# Reading side-chain swaps in a nanobody against a DUF6894 protein

The target is a DUF6894 family protein from Methylobacteriaceae, or possibly one domain of it. Its site combines a loop rich in acidic residues with neighbouring strands and a helix face. The binder is a 120-residue nanobody.

Target sequence: MSRYFFDINDGNLLRDEVGRDLEGGEIMRAEALQVAASLMQAEAGDAKETAFVLTVRNETGGECLRIRLVCQVEDFPAHSA

Starting nanobody: QVQLQESGGGLVQPGGSLRLSCAASGSTSGIRAIGWYRQAPGKQREQVATIVKGVLIQYADSVKGRFTISRDNAKNTVYLQMNSLKPEDTAVYYCNAKARDSYGDGYDSWGQGTQVTVSS

Predicted complex (target, then binder):
Amino acid sequence: MSRYFFDINDGNLLRDEVGRDLEGGEIMRAEALQVAASLMQAEAGDAKETAFVLTVRNETGGECLRIRLVCQVEDFPAHSA
Amino acid sequence: QVQLQESGGGLVQPGGSLRLSCAASGSTSGIRAIGWYRQAPGKQREQVATIVKGVLIQYADSVKGRFTISRDNAKNTVYLQMNSLKPEDTAVYYCNAKARDSYGDGYDSWGQGTQVTVSS
Repeated sequence: MSRYFFDINDGNLLRDEVGRDLEGGEIMRAEALQVAASLMQAEAGDAKETAFVLTVRNETGGECLRIRLVCQVEDFPAHSA
Repeated sequence: QVQLQESGGGLVQPGGSLRLSCAASGSTSGIRAIGWYRQAPGKQREQVATIVKGVLIQYADSVKGRFTISRDNAKNTVYLQMNSLKPEDTAVYYCNAKARDSYGDGYDSWGQGTQVTVSS
């Protein structure tokens, strides 16, 4: 068990000052990916296009993992009537 | 703008419980994180419990297992259930929302605070 901090930057930093205890390695990675996916789903209800970065920090402040998620929408106009 | 109104504070004996409410109004679709902070006299304000983007819940170590944050999306209301209260939980409790304006810029919104006093 180690303590990890999940920072979220979606244009503004939401710094995690509390953290959570997780087993490292694959368990931490799976949790981070699951959190990132849930955050993207929540963003879909509010924004049309979104980008954010989830950064996982360890107890010494080292960045262990960074997940960048981008949702971009391309509208295609009608091209033949 | 997001506006926040706390309620539910009061005087309670050690071991007692309180439930705080934070009603959000205004531009609530821009809320990115909402939760509770507290400030005791002579101390810096500290995070107690926060829901980030509706999915990530954070608790201060000092309240884990005793406090539970929850929300009712239909009412735009966030709750803090505080059980097994201790004198060191005495503070003004503030609701905070981190929100985004129509230009995409982040801002904080704070309620006026509700006093919680735990005393024998």

Numbering runs sequentially along each chain, without an antibody scheme. Every verdict on binding, like every structure, comes from prediction rather than measurement. Each variant is built on and compared with the template, the best design so far, and all swaps are in the binder.

## 1. K53N/G104T

The modelled interface deteriorates sharply, and no reliable pose emerges. In the template, K53 of CDR2 forms salt bridges with target D10 and E43 and rests on target L39, while G104 of CDR3 only grazes target N12. Short, neutral asparagine cannot replace those ionic bonds, although threonine may share the blame.

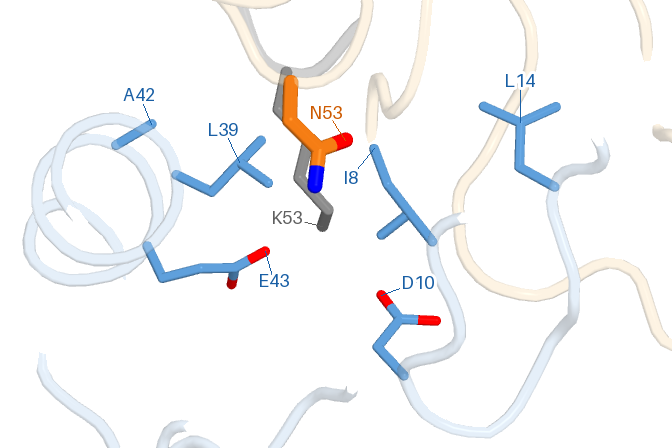
K53N near target D10, L39 and E43, with the old side chain gray, the new one orange and target residues blue. Dashes in these pictures mark polar contacts in a single prediction; the discussion ignores those that don't recur across predictions.

## 2. R32I/K98I

This pair is predicted to be very damaging, leaving the pose uncertain. R32 in CDR1 normally pairs with target D10, hydrogen-bonds to the target's N12 backbone and lies against its N12 and L14. K98 in CDR3 also touches that leucine. Isoleucines could suit a leucine neighbour but supply no charge; the effects of the swaps cannot be separated.

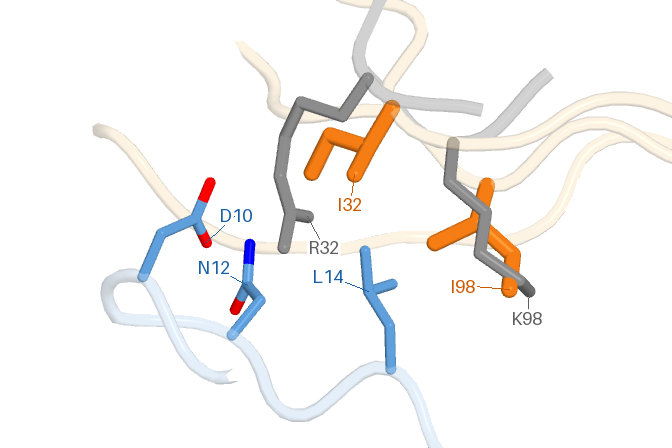
R32I/K98I beside target D10, N12 and L14.

## 3. R32E

The variant ranks worse and cannot be placed with confidence. Glutamate puts a negative charge where arginine formed a salt bridge with target D10. Losing that attraction is a plausible cause, and with only one swap the cost belongs to position 32.

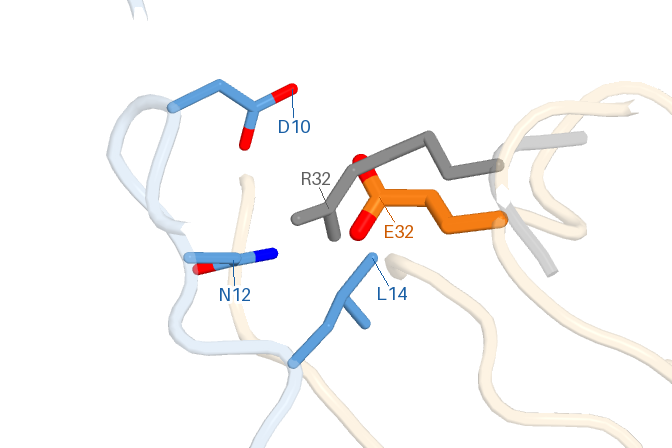
R32E with target D10, N12 and L14.

## 4. R32V/L56I

Together these swaps are predicted to impair binding severely, and no dependable pose results. Valine cannot reproduce the ionic bond from R32 to target D10. In CDR2, L56 lies against target R20 and V35; isoleucine keeps its hydrophobic character but branches closer to the backbone. Its own effect remains unknown.

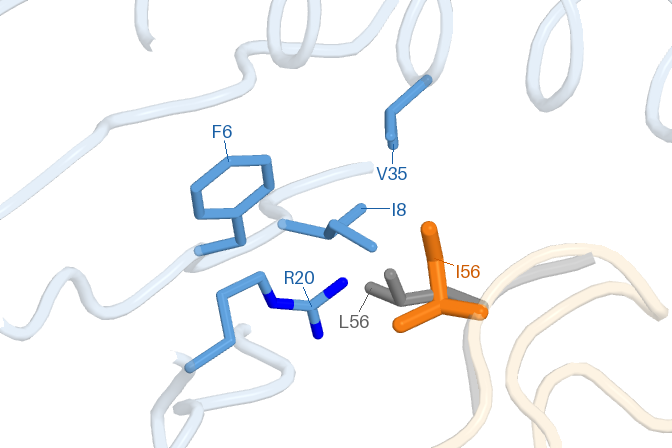
L56I, laid onto the earlier design's pose, near target F6, I8, R20 and V35.

## 5. V55I/G106R

The variant ranks far worse, with no convincing placement on the target. V55 in CDR2 sits against S38 and L39 of the target helix, and G106 in CDR3 hardly reaches target N12. Both swaps add bulk and arginine adds charge, so crowding or electrostatics at either spot could be responsible. The starting design remains the template.

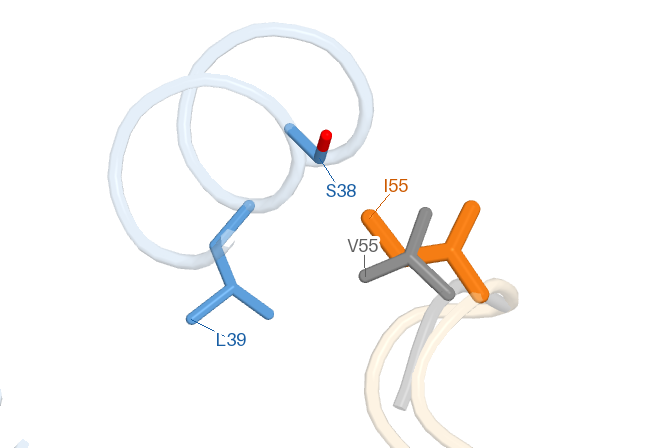
V55I, laid onto the earlier design's pose, beside target S38 and L39.

## 6. G106L

The modelled interface improves, and this variant becomes the template. Where glycine scarcely met target N12, leucine now packs against it. Elsewhere, binder V52 and K53 gain contact with target L14, and K53 settles against target D10. In exchange, R32 loses its hydrogen bond to the target's N12 backbone, and K98 leaves target L14. The benefit may come from both the added surface and this resettling.

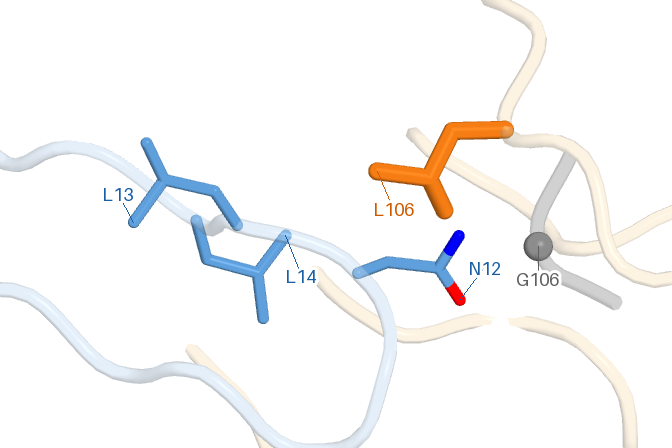
G106L next to target N12, L13 and L14.

## 7. I57S

Serine here is predicted to destabilize the complex greatly. I57 in CDR2 makes a backbone hydrogen bond to target R20, whereas S57 holds no lasting contact. The packing of V52 on target L14 and of K53 on target D10 also disappears. Since serine has the same backbone groups, the isoleucine side chain probably helps hold CDR2 in position.

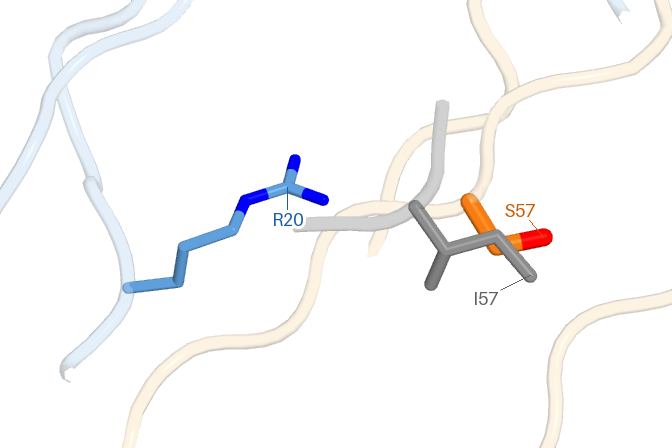
I57S and target R20.

## 8. V52W

The modelled interface deteriorates badly, leaving no trustworthy pose. V52 in CDR2 makes a compact hydrophobic contact with target L14. Tryptophan is also hydrophobic, but its large, rigid ring system probably does not fit the space that valine occupies.

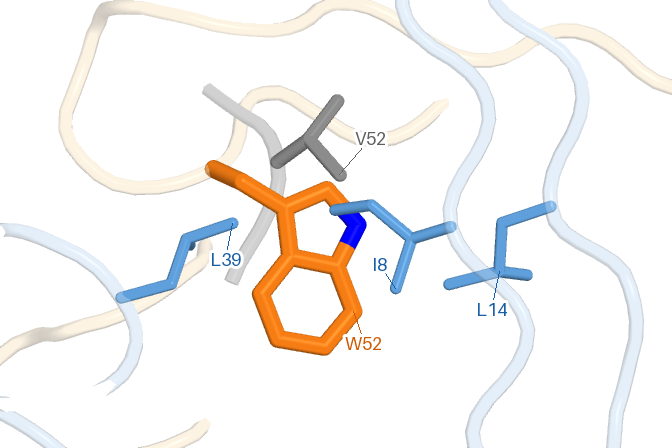
V52W among target I8, L14 and L39.

## 9. R100Y

This swap is predicted to be highly damaging, and the pose becomes uncertain. In the template, R100 of CDR3 forms a salt bridge with target D10 and a hydrogen bond with target N12. Tyrosine can donate a hydrogen bond but lacks arginine's charge and flexibility, which suggests that this part of the loop favors a basic partner.

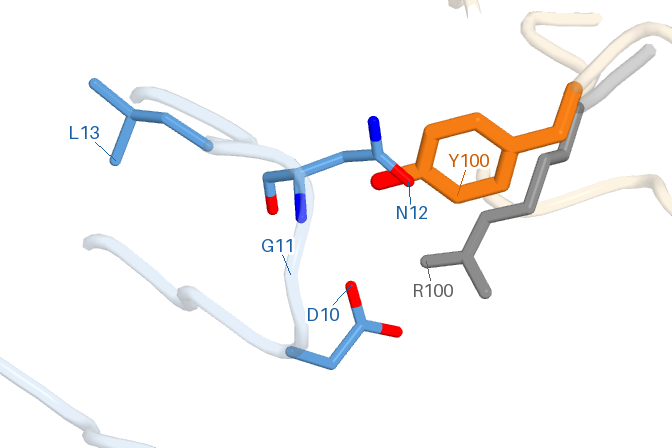
R100Y, laid onto the earlier design's pose, near target D10, G11, N12 and L13.

## 10. L106S

Serine is predicted to impair binding, so leucine stays. S106 trades packing against target N12 for a hydrogen bond to it, and K98 returns to target L14. However, V52 leaves that leucine, K53 stops packing on target D10, and I57 loses its backbone bond to target R20. A new hydrogen bond apparently does not make up for the wider loosening.

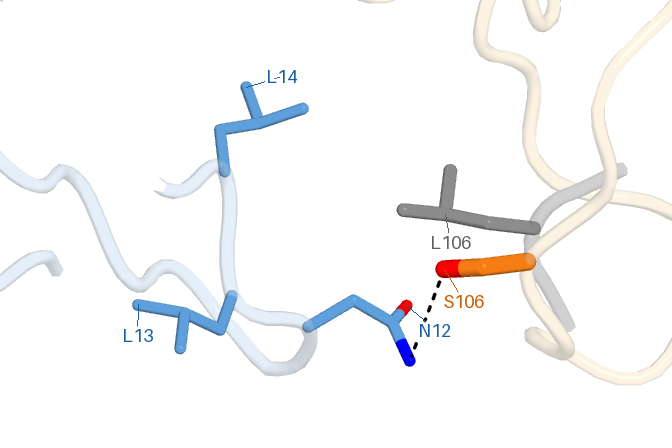
L106S beside target N12, L13 and L14.

## 11. Y59Q/D105Q

The pair is predicted to be advantageous and is carried into the template. Position 59 in CDR2 only skims target V18 before and after, as position 105 in CDR3 does target N12. Nearby, binder Q58 exchanges its hydrogen bond to target D16 for packing against it. Removing a negative charge near an acidic loop could help, but the contacts explain little, and this variant cannot divide the credit.

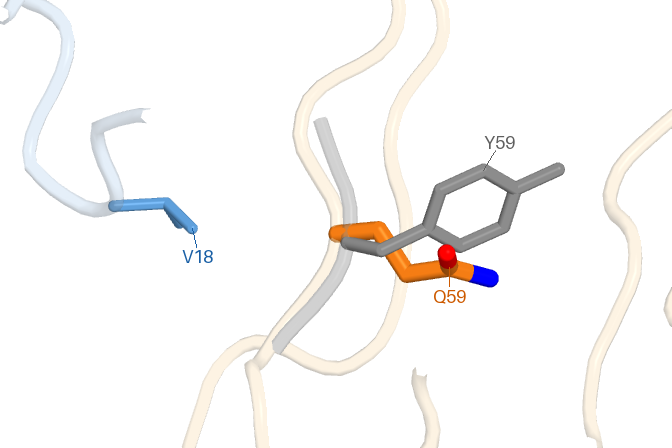
Y59Q near target V18.

## 12. R32G/K53R

The variant ranks far worse and has no reliable pose. Glycine removes the side chain with which R32 bridges to target D10 and touches target L14. Arginine at 53 keeps the charge that lysine offers target D10 and E43, though in a larger group. Earlier results cast suspicion on R32G, without settling the matter.

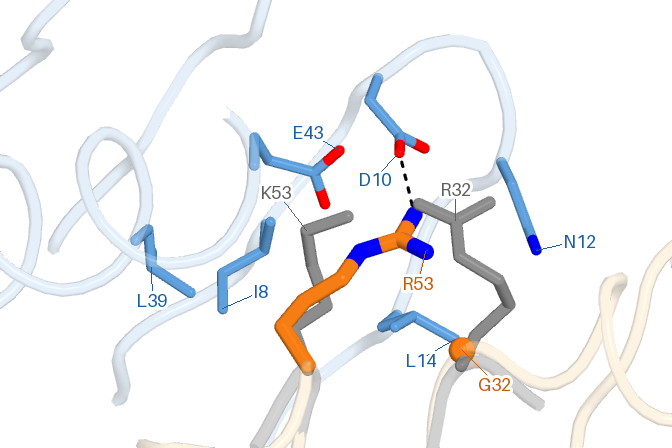
R32G/K53R with target D10, N12, L14, L39 and E43.

## 13. R32V

On its own, this swap is predicted to destabilize the complex greatly. Valine still touches target L14, but the salt bridge to target D10 is gone. Binder V52 also loses target L14, and L56 loses target F6. Hydrophobic contact alone seems insufficient at 32, in line with every other loss of this arginine.

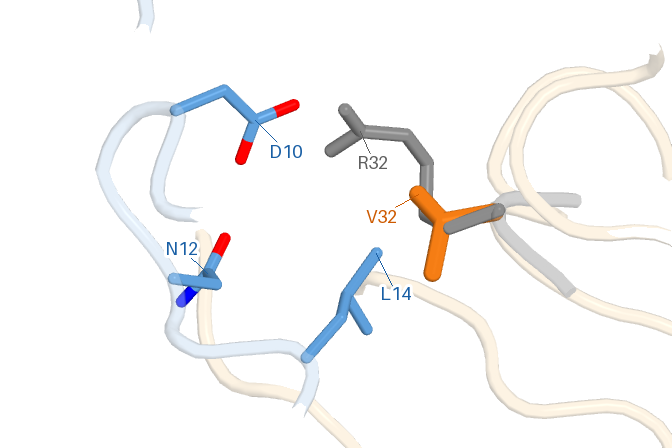
R32V near target D10, N12 and L14.

## 14. Q59Y

Restoring tyrosine makes the modelled interface deteriorate steeply. Neither residue does more than brush target V18, yet packing is lost between V52 and target L14, L56 and target F6, and Q58 and target D16. Because Q105 is still present, this isolates a benefit of Q59 in this template, probably an indirect one through the seating of CDR2.

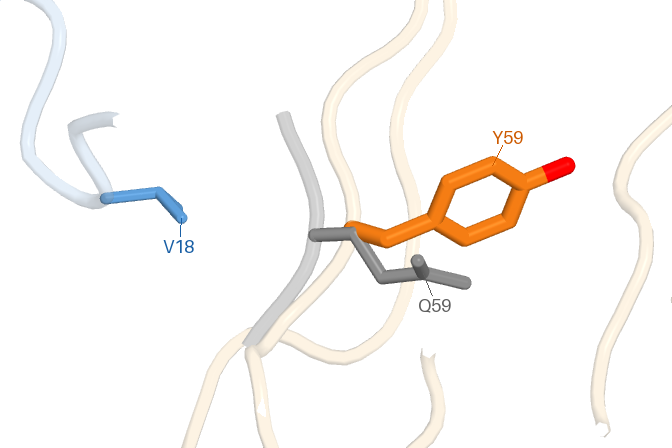
Q59Y beside target V18.

## 15. K53R

Arginine is predicted to improve binding, giving a new template. It keeps lysine's salt bridges to target D10 and E43 and its packing on target L14 and L39, and it also reaches target F52. The longer side chain and broad guanidinium group seem to fill this spot better. The result points to R32G as the liability in variant 12.

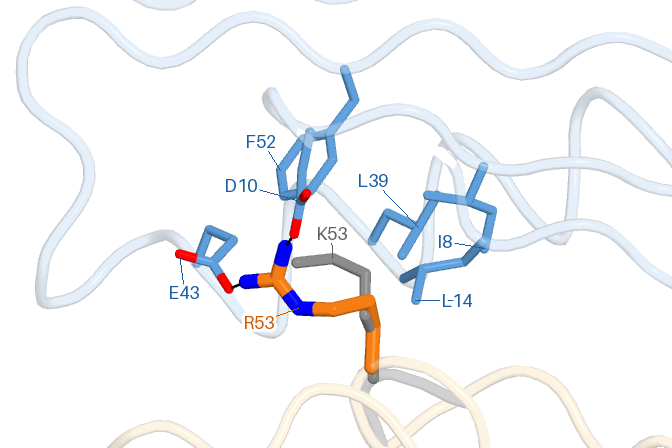
K53R among target D10, L14, L39, E43 and F52.

## 16. Q58M

The variant ranks far worse, and no confident placement is found. Q58 in CDR2 lies against target D16 and V18. Methionine is similar in size but has no amide, and may be a poor neighbour for the charged aspartate. Without a pose, that explanation is tentative.

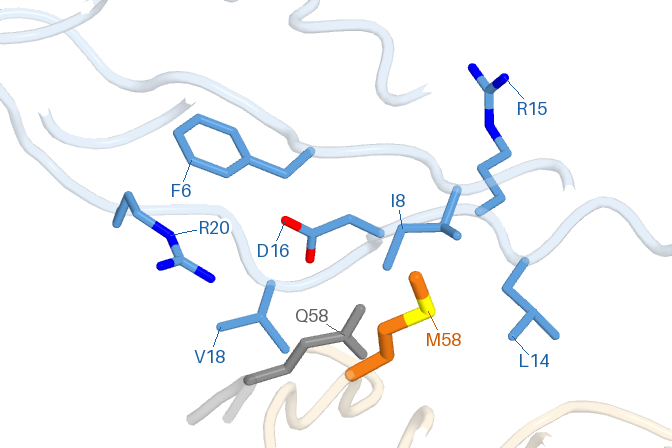
Q58M near target R15, D16, V18 and R20.

## 17. L56Y

Tyrosine is predicted to be tolerated, with no clear gain, so the template keeps leucine. Y56 preserves the contacts with target I8 and V35 and adds target F6. Binder V52 also meets target I8, and R53 packs against target D10. This hydrophobic patch appears to have room for a ring, but extra contacts need not mean a better design.

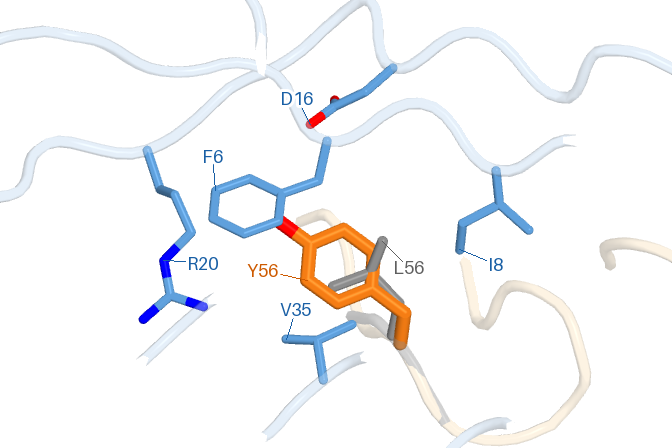
L56Y with target F6, I8 and V35.

## 18. L56F

The modelled interface is about as good as before, and leucine again stays. Phenylalanine touches target F6 and R20 as well as the target's I8 and V35. With or without a hydroxyl, a ring seems to do the same job as leucine in covering this patch.

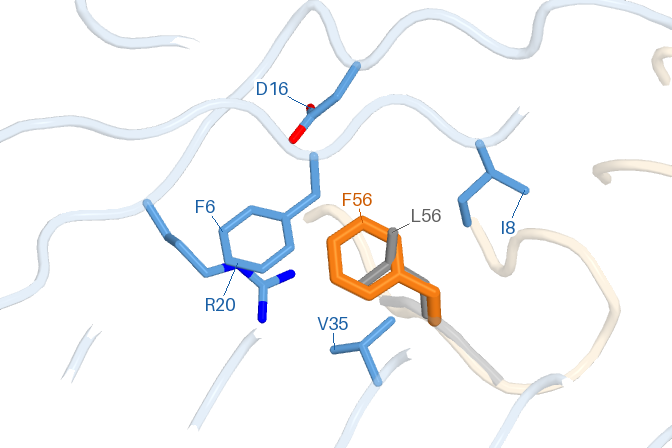
L56F with target F6, I8, R20 and V35.

## 19. Q105K

The variant ranks about level with the template and is not adopted. Lysine, like glutamine, makes only glancing contact with target N12. Its positive charge finds no acidic partner, which may be why it brings no benefit despite the nearby acidic loop.

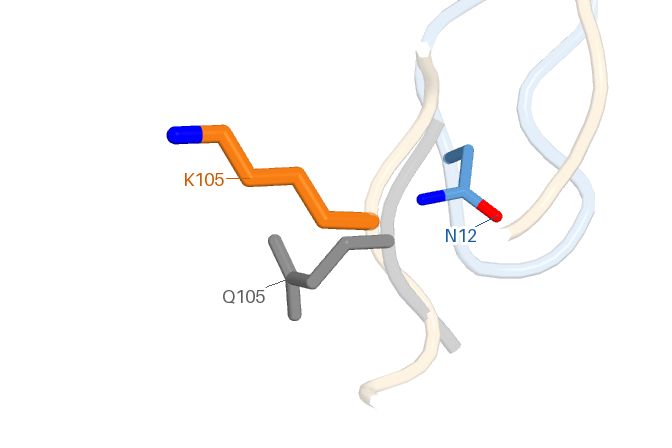
Q105K next to target N12.

## What the target wants from a binder

The best design is variant 15, which carries K53R/Y59Q/D105Q/G106L. It ranks far better than the start, and its predicted interface is confident.

Final nanobody: QVQLQESGGGLVQPGGSLRLSCAASGSTSGIRAIGWYRQAPGKQREQVATIVRGVLIQQADSVKGRFTISRDNAKNTVYLQMNSLKPEDTAVYYCNAKARDSYGQLYDSWGQGTQVTVSS

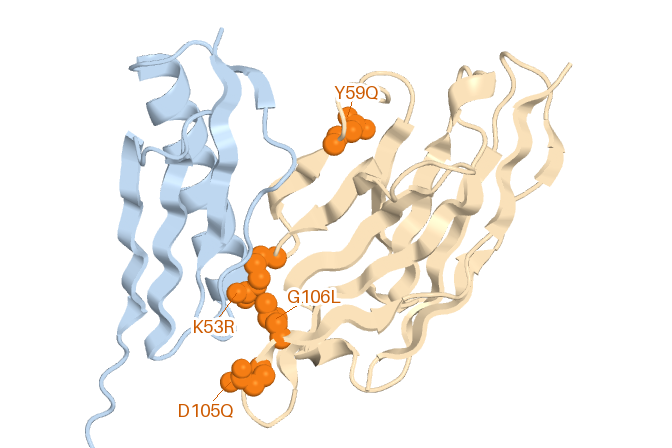
The final complex, with the target pale blue, the binder pale orange and side chains that differ from the start as orange spheres.

The predictions favor positive side chains that reach the target's acids: arginine at 32 for target D10, and arginine over lysine at 53, where it spans target D10 and E43 and packs on target F52. R100 is also worth keeping, although its salt bridge is absent from the final model. In the framework, binder D61 pairs with target R3 and Q47 touches target V18, but neither is varied.

Around those charges, the models favor hydrophobic side chains of suitable size: compact V52 against target L14, leucine or an aromatic ring at 56 over target I8 and V35, and leucine at 106 against target N12. V55 covers target S38 and L39 but is never changed alone. I57, Q58 and Q59 are preferred to the alternatives tried, possibly because they help seat CDR2, while position 105 accepts glutamine or lysine.

The predictions argue against removing the basic residues that face target D10, forcing tryptophan into 52, putting serine at 57 or 106, and using methionine at 58 or tyrosine at 59.